Replacements in an antibody Fv against the CBM-cenC domain of endoglucanase C

The target was the CBM-cenC domain of Cellulomonas fimi endoglucanase C: LCVAVPAGSAQYGVGVVLNGVAIEEGTTYTLRYTATASTDVTVRALVGQNGAPYGTVLDTSPALTSEPRQVTETFTASATYPATPAADDPEGQIAFQLGGFSADAWTFCL

The starting Fv, with heavy (H:) and light (L:) chains each numbered sequentially, was: VH: QVQLVQSGAEVKKPGASVKVSCKASGYISEYDIFHWVRQAPGQGLEWMGYIYLKRGVANYHQNFKDRVTMTRDTSISTAYMELSRLRSDDTAVYYCAREGSTGYLPIGFDPWGQGTTVTVSS VL: DIVMSQSPSSLSASVGDRVTITCKSSQSLLNSNYNLNFLAWYQQKPGKSPKLLIYWGSNLQSGVPDRFSGSGSGTDFTLTISSLQPEDFATYYCQQQNLGFTFGQGTKLEIK

All structures and binding outcomes here were computed predictions, and none came from an assay.

Design 1 combined H:P106M in CDR-H3 with L:L36I in CDR-L1 and scored level with the starting Fv, which remained the running best. Methionine lay against target Tyr12 as proline had, and isoleucine took over leucine's contact with target Tyr54. Each ring thus kept a nonpolar partner, which may explain the tolerance.

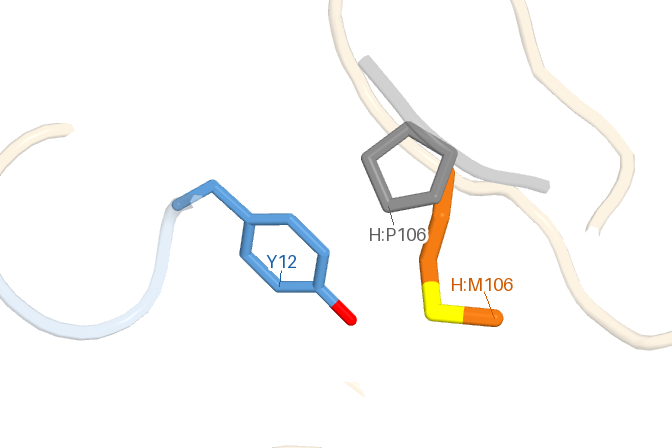
H:P106M beside target Tyr12, with the old side chain gray, the new one orange and target residues blue. In every panel, a dashed line is a polar contact in that particular model; the description keeps to bonds found in a majority of the models.

Design 2, H:T102V in CDR-H3, scored far below the running best. Threonine had rested on target Pro53, whereas valine only grazed target Pro53 and Tyr54. The pose shifted, and hydrogen bonds were lost from H:Tyr31 to target Asp59 and from H:Tyr50 to the target Gly100 backbone. Why exchanging a hydroxyl for a methyl moved so much was unclear.

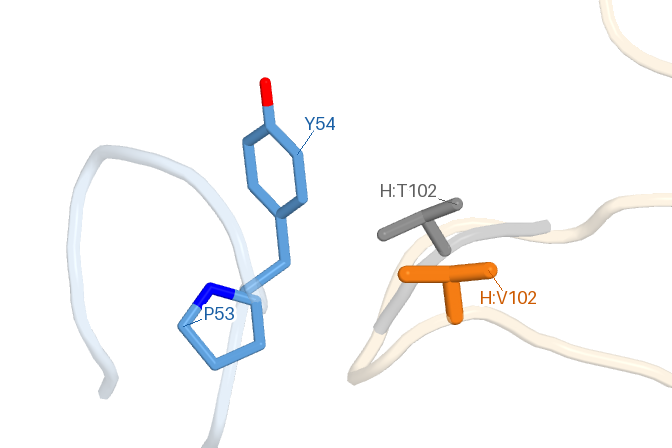
H:T102V with target Pro53 and Tyr54.

Design 3 made H:R55L in CDR-H2 and was predicted to be beneficial, becoming the running best. Arginine had leaned on target Phe101, while leucine found no lasting partner. Elsewhere, L:Asn98 gained a backbone hydrogen bond with target Ala10. Removing a charge beside a hydrophobic ring may have helped, although the local contacts did not explain the gain.

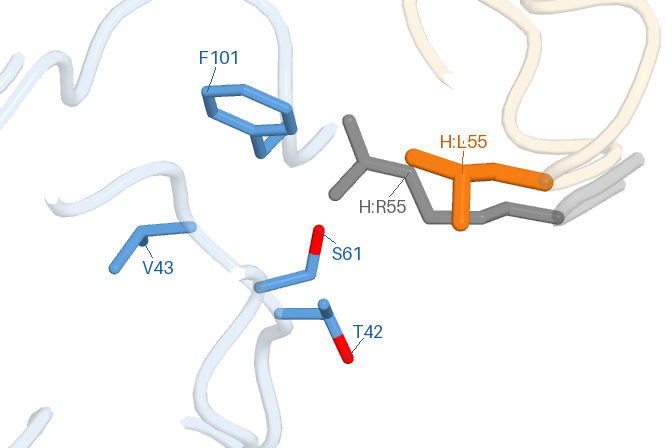
H:R55L with target Thr42, Val43, Ser61 and Phe101.

Design 4, H:Y52F in CDR-H2, was predicted to be neutral and was not kept. Phenylalanine preserved tyrosine's contacts with target Gln11 and Phe101 and also met target Gly100, suggesting that the ring could do the work without its hydroxyl.

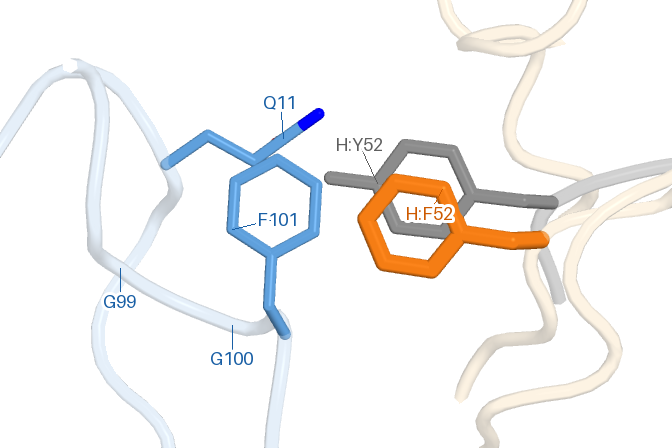
H:Y52F with target Gln11, Gly99, Gly100 and Phe101.

Design 5 brought together H:T102V, L:N33L, L:F38A and L:N59S and scored alongside the running best, which stood. In CDR-L1, L:Leu33 extended asparagine's contact with target Val17 to target Val14 and Gly15, while the small L:Ala38 nearly lost touch with target Tyr12. L:Ser59 in CDR-L2, like its predecessor, had no steady partner. H:Val102 stayed on target Pro53 this time, so its earlier penalty seemed to depend on context.

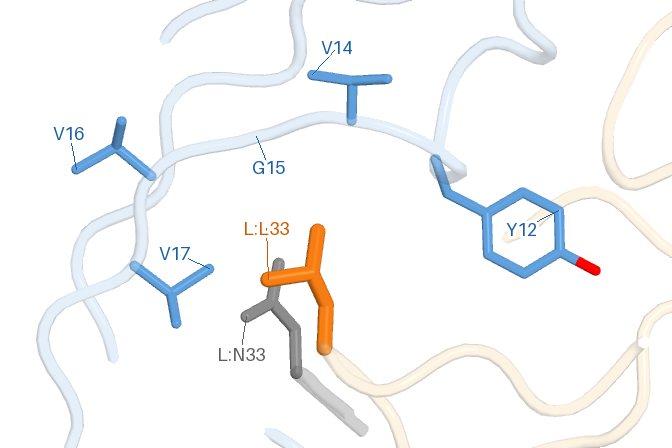
L:N33L with target Tyr12, Val14, Gly15, Val16 and Val17.

Design 6 paired H:E30R with H:L55F and scored slightly above the running best, so both were carried forward. In CDR-H1, arginine gave up glutamate's hydrogen bond to target Ser61 and only brushed that stretch. H:Phe55 reached target Thr42 and Phe101, where leucine had made no stable contact. Aromatic packing was a plausible source of the gain, but neither replacement was tested alone.

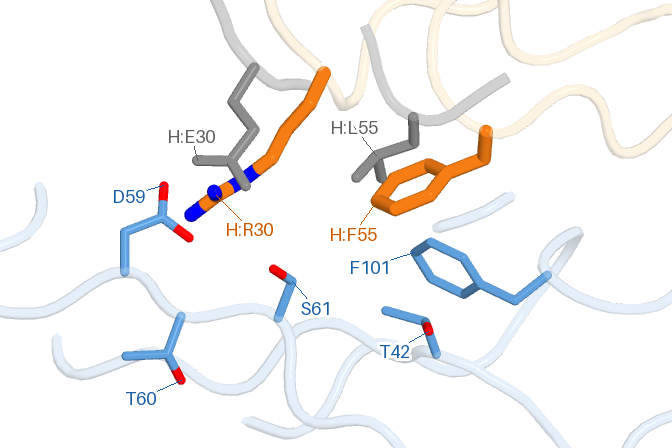
H:L55F and H:E30R with target Thr42, Asp59, Thr60, Ser61 and Phe101.

Design 7, carrying H:Y31E and H:N59H, was expected to be a weaker binder and was dropped. H:Tyr31 in CDR-H1 had covered target Arg44, Asp59, Ser61 and Phe101 and hydrogen-bonded to the target Thr60 backbone. Glutamate instead put a negative charge near target Asp59, probably a repulsive pairing. In CDR-H2, H:His59 touched target Phe101 but lost asparagine's hydrogen bonds to the backbones of target Gly8 and Gly100. Either replacement could have contributed.

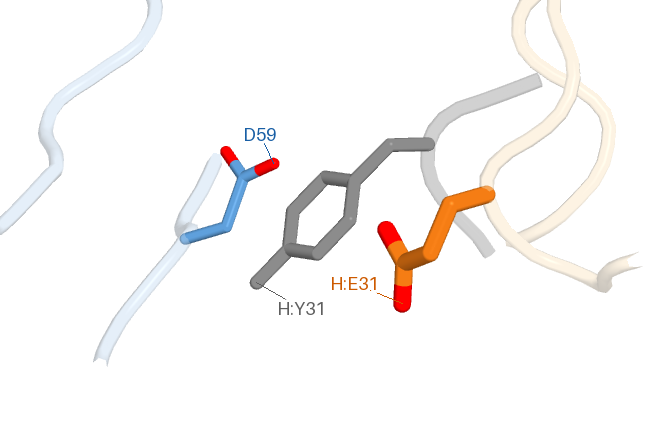
H:Y31E near target Asp59, with the old binder laid onto the new pose.

Design 8 made L:F38L, which was predicted to be harmful and was discarded. Leucine still touched target Tyr12, but the backbone bond between L:Asn98 and target Ala10 disappeared, as did packing of H:Tyr50 on target Gly100 and H:Tyr104 on target Gly48. Since alanine had been tolerated in design 5, a simple need for an aromatic ring did not explain the result.

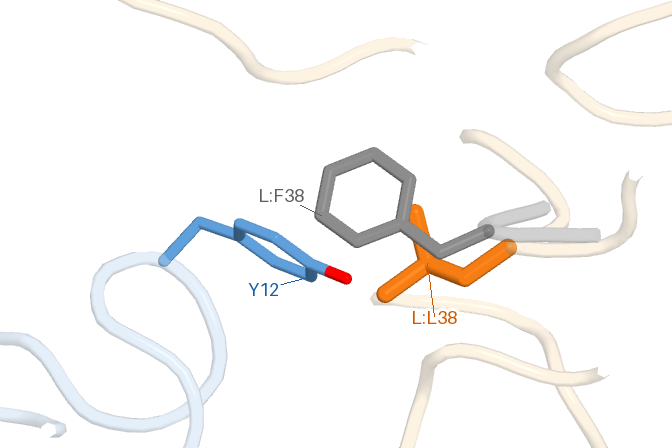
L:F38L beside target Tyr12.

Design 9, H:P106V, scored slightly below the running best and was set aside. Valine retained proline's contact with target Tyr12, but H:Asn59 and L:Asn31 lost hydrogen bonds to the backbones of target Gly100 and Tyr12, respectively, while L:Asn33 gained one to target Gly15. Branching near the backbone may have suited this loop less well than proline or methionine did.

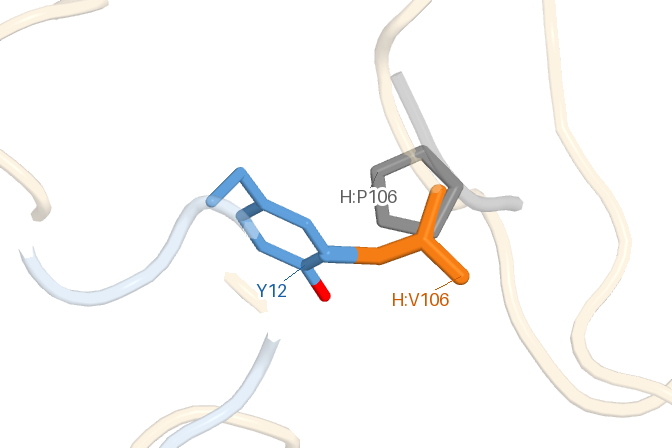
H:P106V beside target Tyr12.

Design 10 combined H:T102I, L:F38E, L:N98V and L:G100Y; the set was predicted to be harmless but was not adopted. H:Ile102 stayed on target Pro53, and L:Glu38 on target Tyr12. In CDR-L3, L:Val98 kept the backbone bond to target Ala10. Where glycine had only skimmed target Gly8, L:Tyr100 lay against target Ala7 and Gly8 and hydrogen-bonded to both backbones, without a net gain for the set.

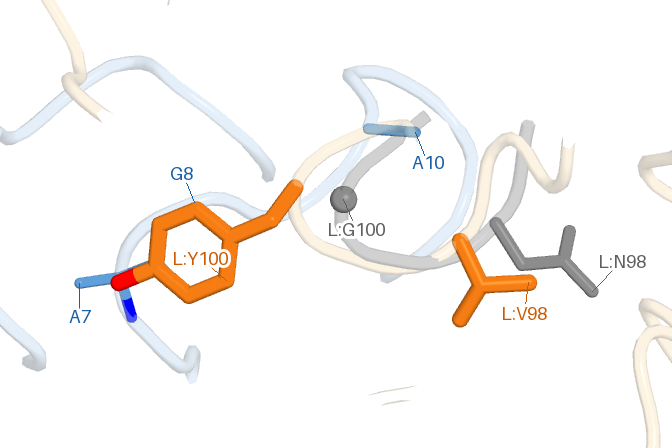
L:N98V and L:G100Y with target Ala7, Gly8 and Ala10.

Design 11, H:Y31L, was predicted to be strongly deleterious and was rejected. Leucine held on to target Arg44 but lost tyrosine's contacts with target Asp59, Thr60, Ser61 and Phe101. A new salt bridge between H:Arg30 and target Asp59 did not make up the difference. Hydrophobicity alone apparently could not replace the long, flat ring and its hydroxyl.

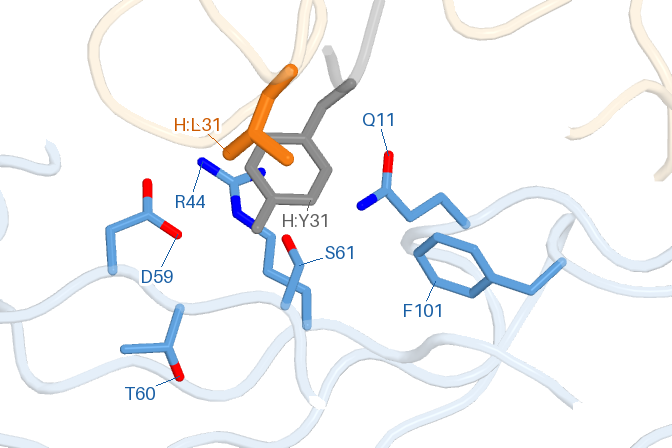
H:Y31L with target Gln11, Arg44, Asp59, Thr60, Ser61 and Phe101.

Design 12 carried H:Y52F, H:T102I, L:F38E and L:F101Y and scored about even with the running best, leaving it in place. H:Phe52 stayed against target Gly100 and Phe101 but lost tyrosine's hydrogen bonds to target Gln11 and Gly99. In CDR-L3, L:Tyr101 kept the contact with target Ala10 and added a hydrogen bond to the target Gln11 backbone. H:Ile102 and L:Glu38 still met target Pro53 and Tyr12, respectively.

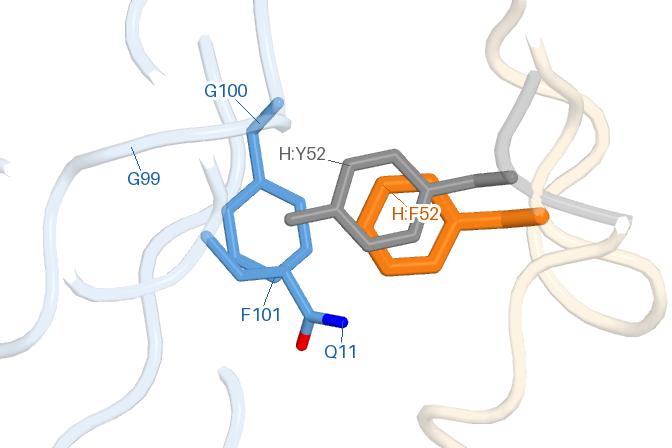
H:Y52F with target Gln11, Gly99, Gly100 and Phe101.

Design 13 used only L:F38E and L:F101Y, a pair predicted to be slightly harmful and not retained. Glutamate scarcely reached target Tyr12, against which phenylalanine had rested, and L:Tyr101 touched target Ala10 without the extra hydrogen bond. Looser packing around target Tyr12 may have accounted for the small loss.

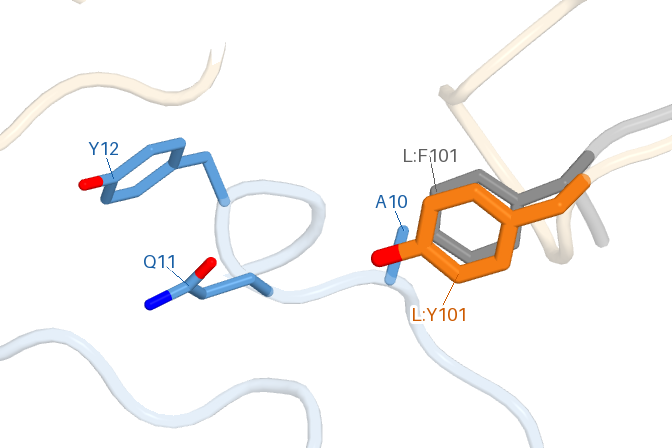
L:F101Y with target Ala10, Gln11 and Tyr12.

Design 14, H:Y52L, was expected to be a weaker binder than the running best and was dropped. Leucine reached only target Phe101, giving up packing against target Gln11 and Gly100 and hydrogen bonds to target Gln11 and Gly99. Because phenylalanine had been tolerated here, the missing ring was a likelier cause than the missing hydroxyl.

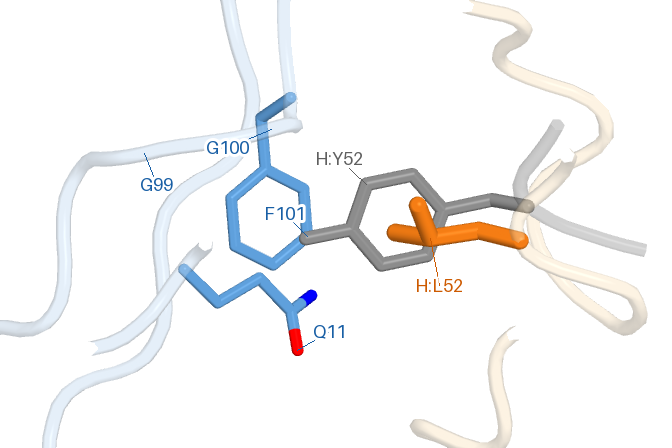
H:Y52L with target Gln11, Gly99, Gly100 and Phe101.

Design 15 combined H:K54H, L:F38E, L:G100Y and L:F101Y, scored slightly above the running best and replaced it. L:Tyr100 turned glycine's glancing contact with target Gly8 into packing and a backbone hydrogen bond. L:Glu38 and L:Tyr101 maintained the contacts with target Tyr12 and Ala10. Comparison with design 13 pointed to H:K54H, L:G100Y or both. The tyrosine offered the more visible explanation, since H:His54 in CDR-H2, like lysine before it, made no stable target contact.

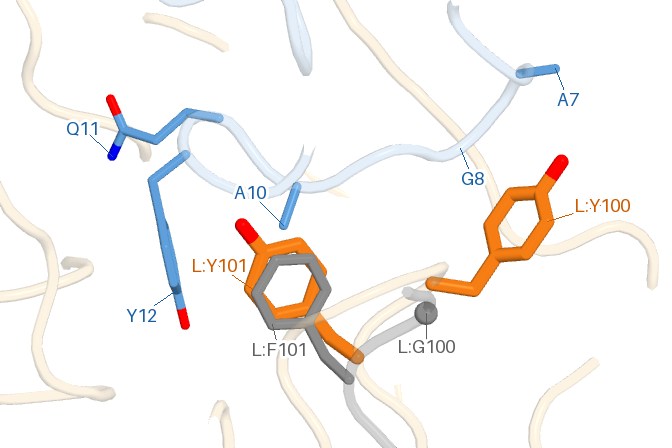
L:F101Y and L:G100Y with target Ala7, Gly8, Ala10, Gln11 and Tyr12.

Design 16 applied H:Y52F to the new running best and was predicted to be neutral, so tyrosine stayed. Both rings lay against target Gly100 and Phe101, again suggesting that the hydroxyl was dispensable.

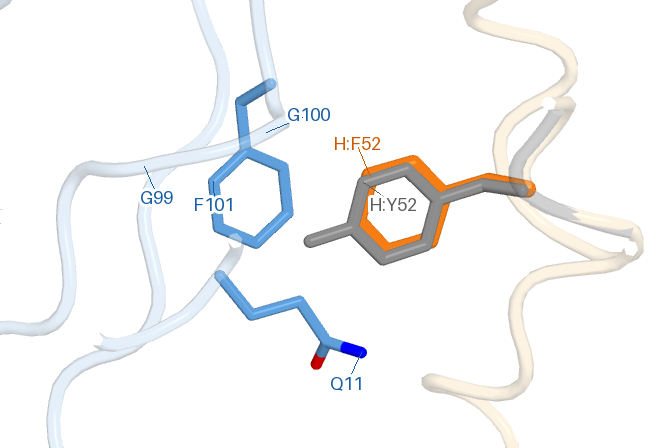
H:Y52F with target Gln11, Gly99, Gly100 and Phe101.

Design 17, with H:Y31Q and L:N33V, scored below the running best and was not kept. H:Gln31 touched target Arg44 and hydrogen-bonded to target Ser61 but lost tyrosine's hold on target Asp59, Thr60 and Phe101. L:Val33 stayed on target Val17 and exchanged asparagine's hydrogen bond to the target Gly15 backbone for packing. Design 11 made the lost tyrosine the likelier cause, though the two effects were not separated.

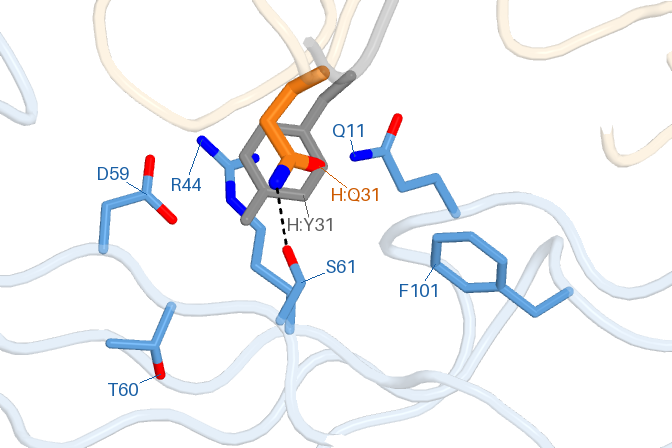
H:Y31Q with target Gln11, Arg44, Asp59, Thr60, Ser61 and Phe101.

Design 18 made L:N98V, which was predicted to be harmless and left the running best unchanged. The hydrogen bond to target Ala10 persisted, presumably because it joined two backbones and asked little of the side chain.

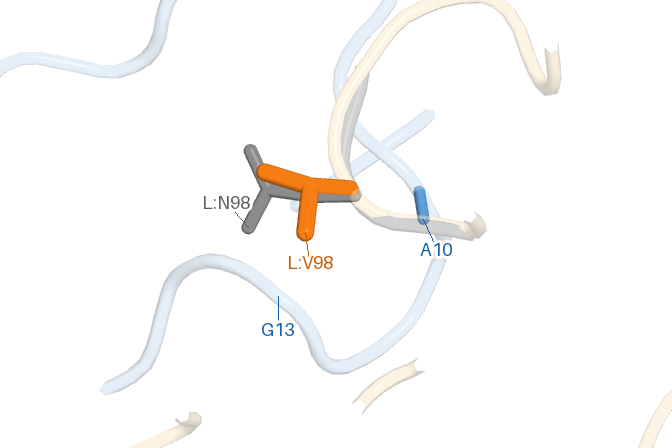
L:N98V with target Ala10 and Gly13.

Design 15 was the best overall and scored far above the starting Fv, with a confidently predicted interface. Relative to the start it carried H:E30R, H:K54H, H:R55F, L:F38E, L:G100Y and L:F101Y, giving: VH: QVQLVQSGAEVKKPGASVKVSCKASGYISRYDIFHWVRQAPGQGLEWMGYIYLHFGVANYHQNFKDRVTMTRDTSISTAYMELSRLRSDDTAVYYCAREGSTGYLPIGFDPWGQGTTVTVSS VL: DIVMSQSPSSLSASVGDRVTITCKSSQSLLNSNYNLNELAWYQQKPGKSPKLLIYWGSNLQSGVPDRFSGSGSGTDFTLTISSLQPEDFATYYCQQQNLYYTFGQGTKLEIK

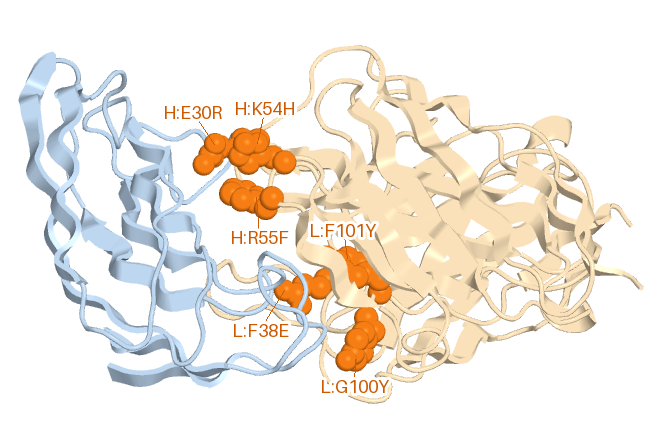
The whole final complex, with the target pale blue, the binder pale orange and side chains that differ from the start as orange spheres.

Overall, the predictions favored aromatic side chains backed by hydrogen bonds to the target backbone. The clearest preference was for H:Tyr31, spanning target Arg44, Asp59, Ser61 and Phe101, and for tyrosine or phenylalanine at H:52 against target Gly100 and Phe101. At H:55 they favored an uncharged, hydrophobic residue over arginine. L:Tyr100 against target Gly8 appeared useful, but was seen only in combinations.

H:Gly103, H:Tyr104, H:Leu105, L:Tyr34 and L:Trp56 held the modelled interface around target Pro53, Tyr54 and Gln93, although no replacement tested them. L:98 accepted asparagine or valine while keeping its backbone bond. L:38 followed no simple rule, and its glutamate was never shown to help by itself.

The predictions argued against giving up the ring at H:31 or H:52, and probably against placing an acid beside target Asp59. They also disfavored leucine at L:38, valine at H:106 mildly, and valine at H:102 strongly when introduced alone, even though valine and isoleucine were tolerated there alongside other replacements.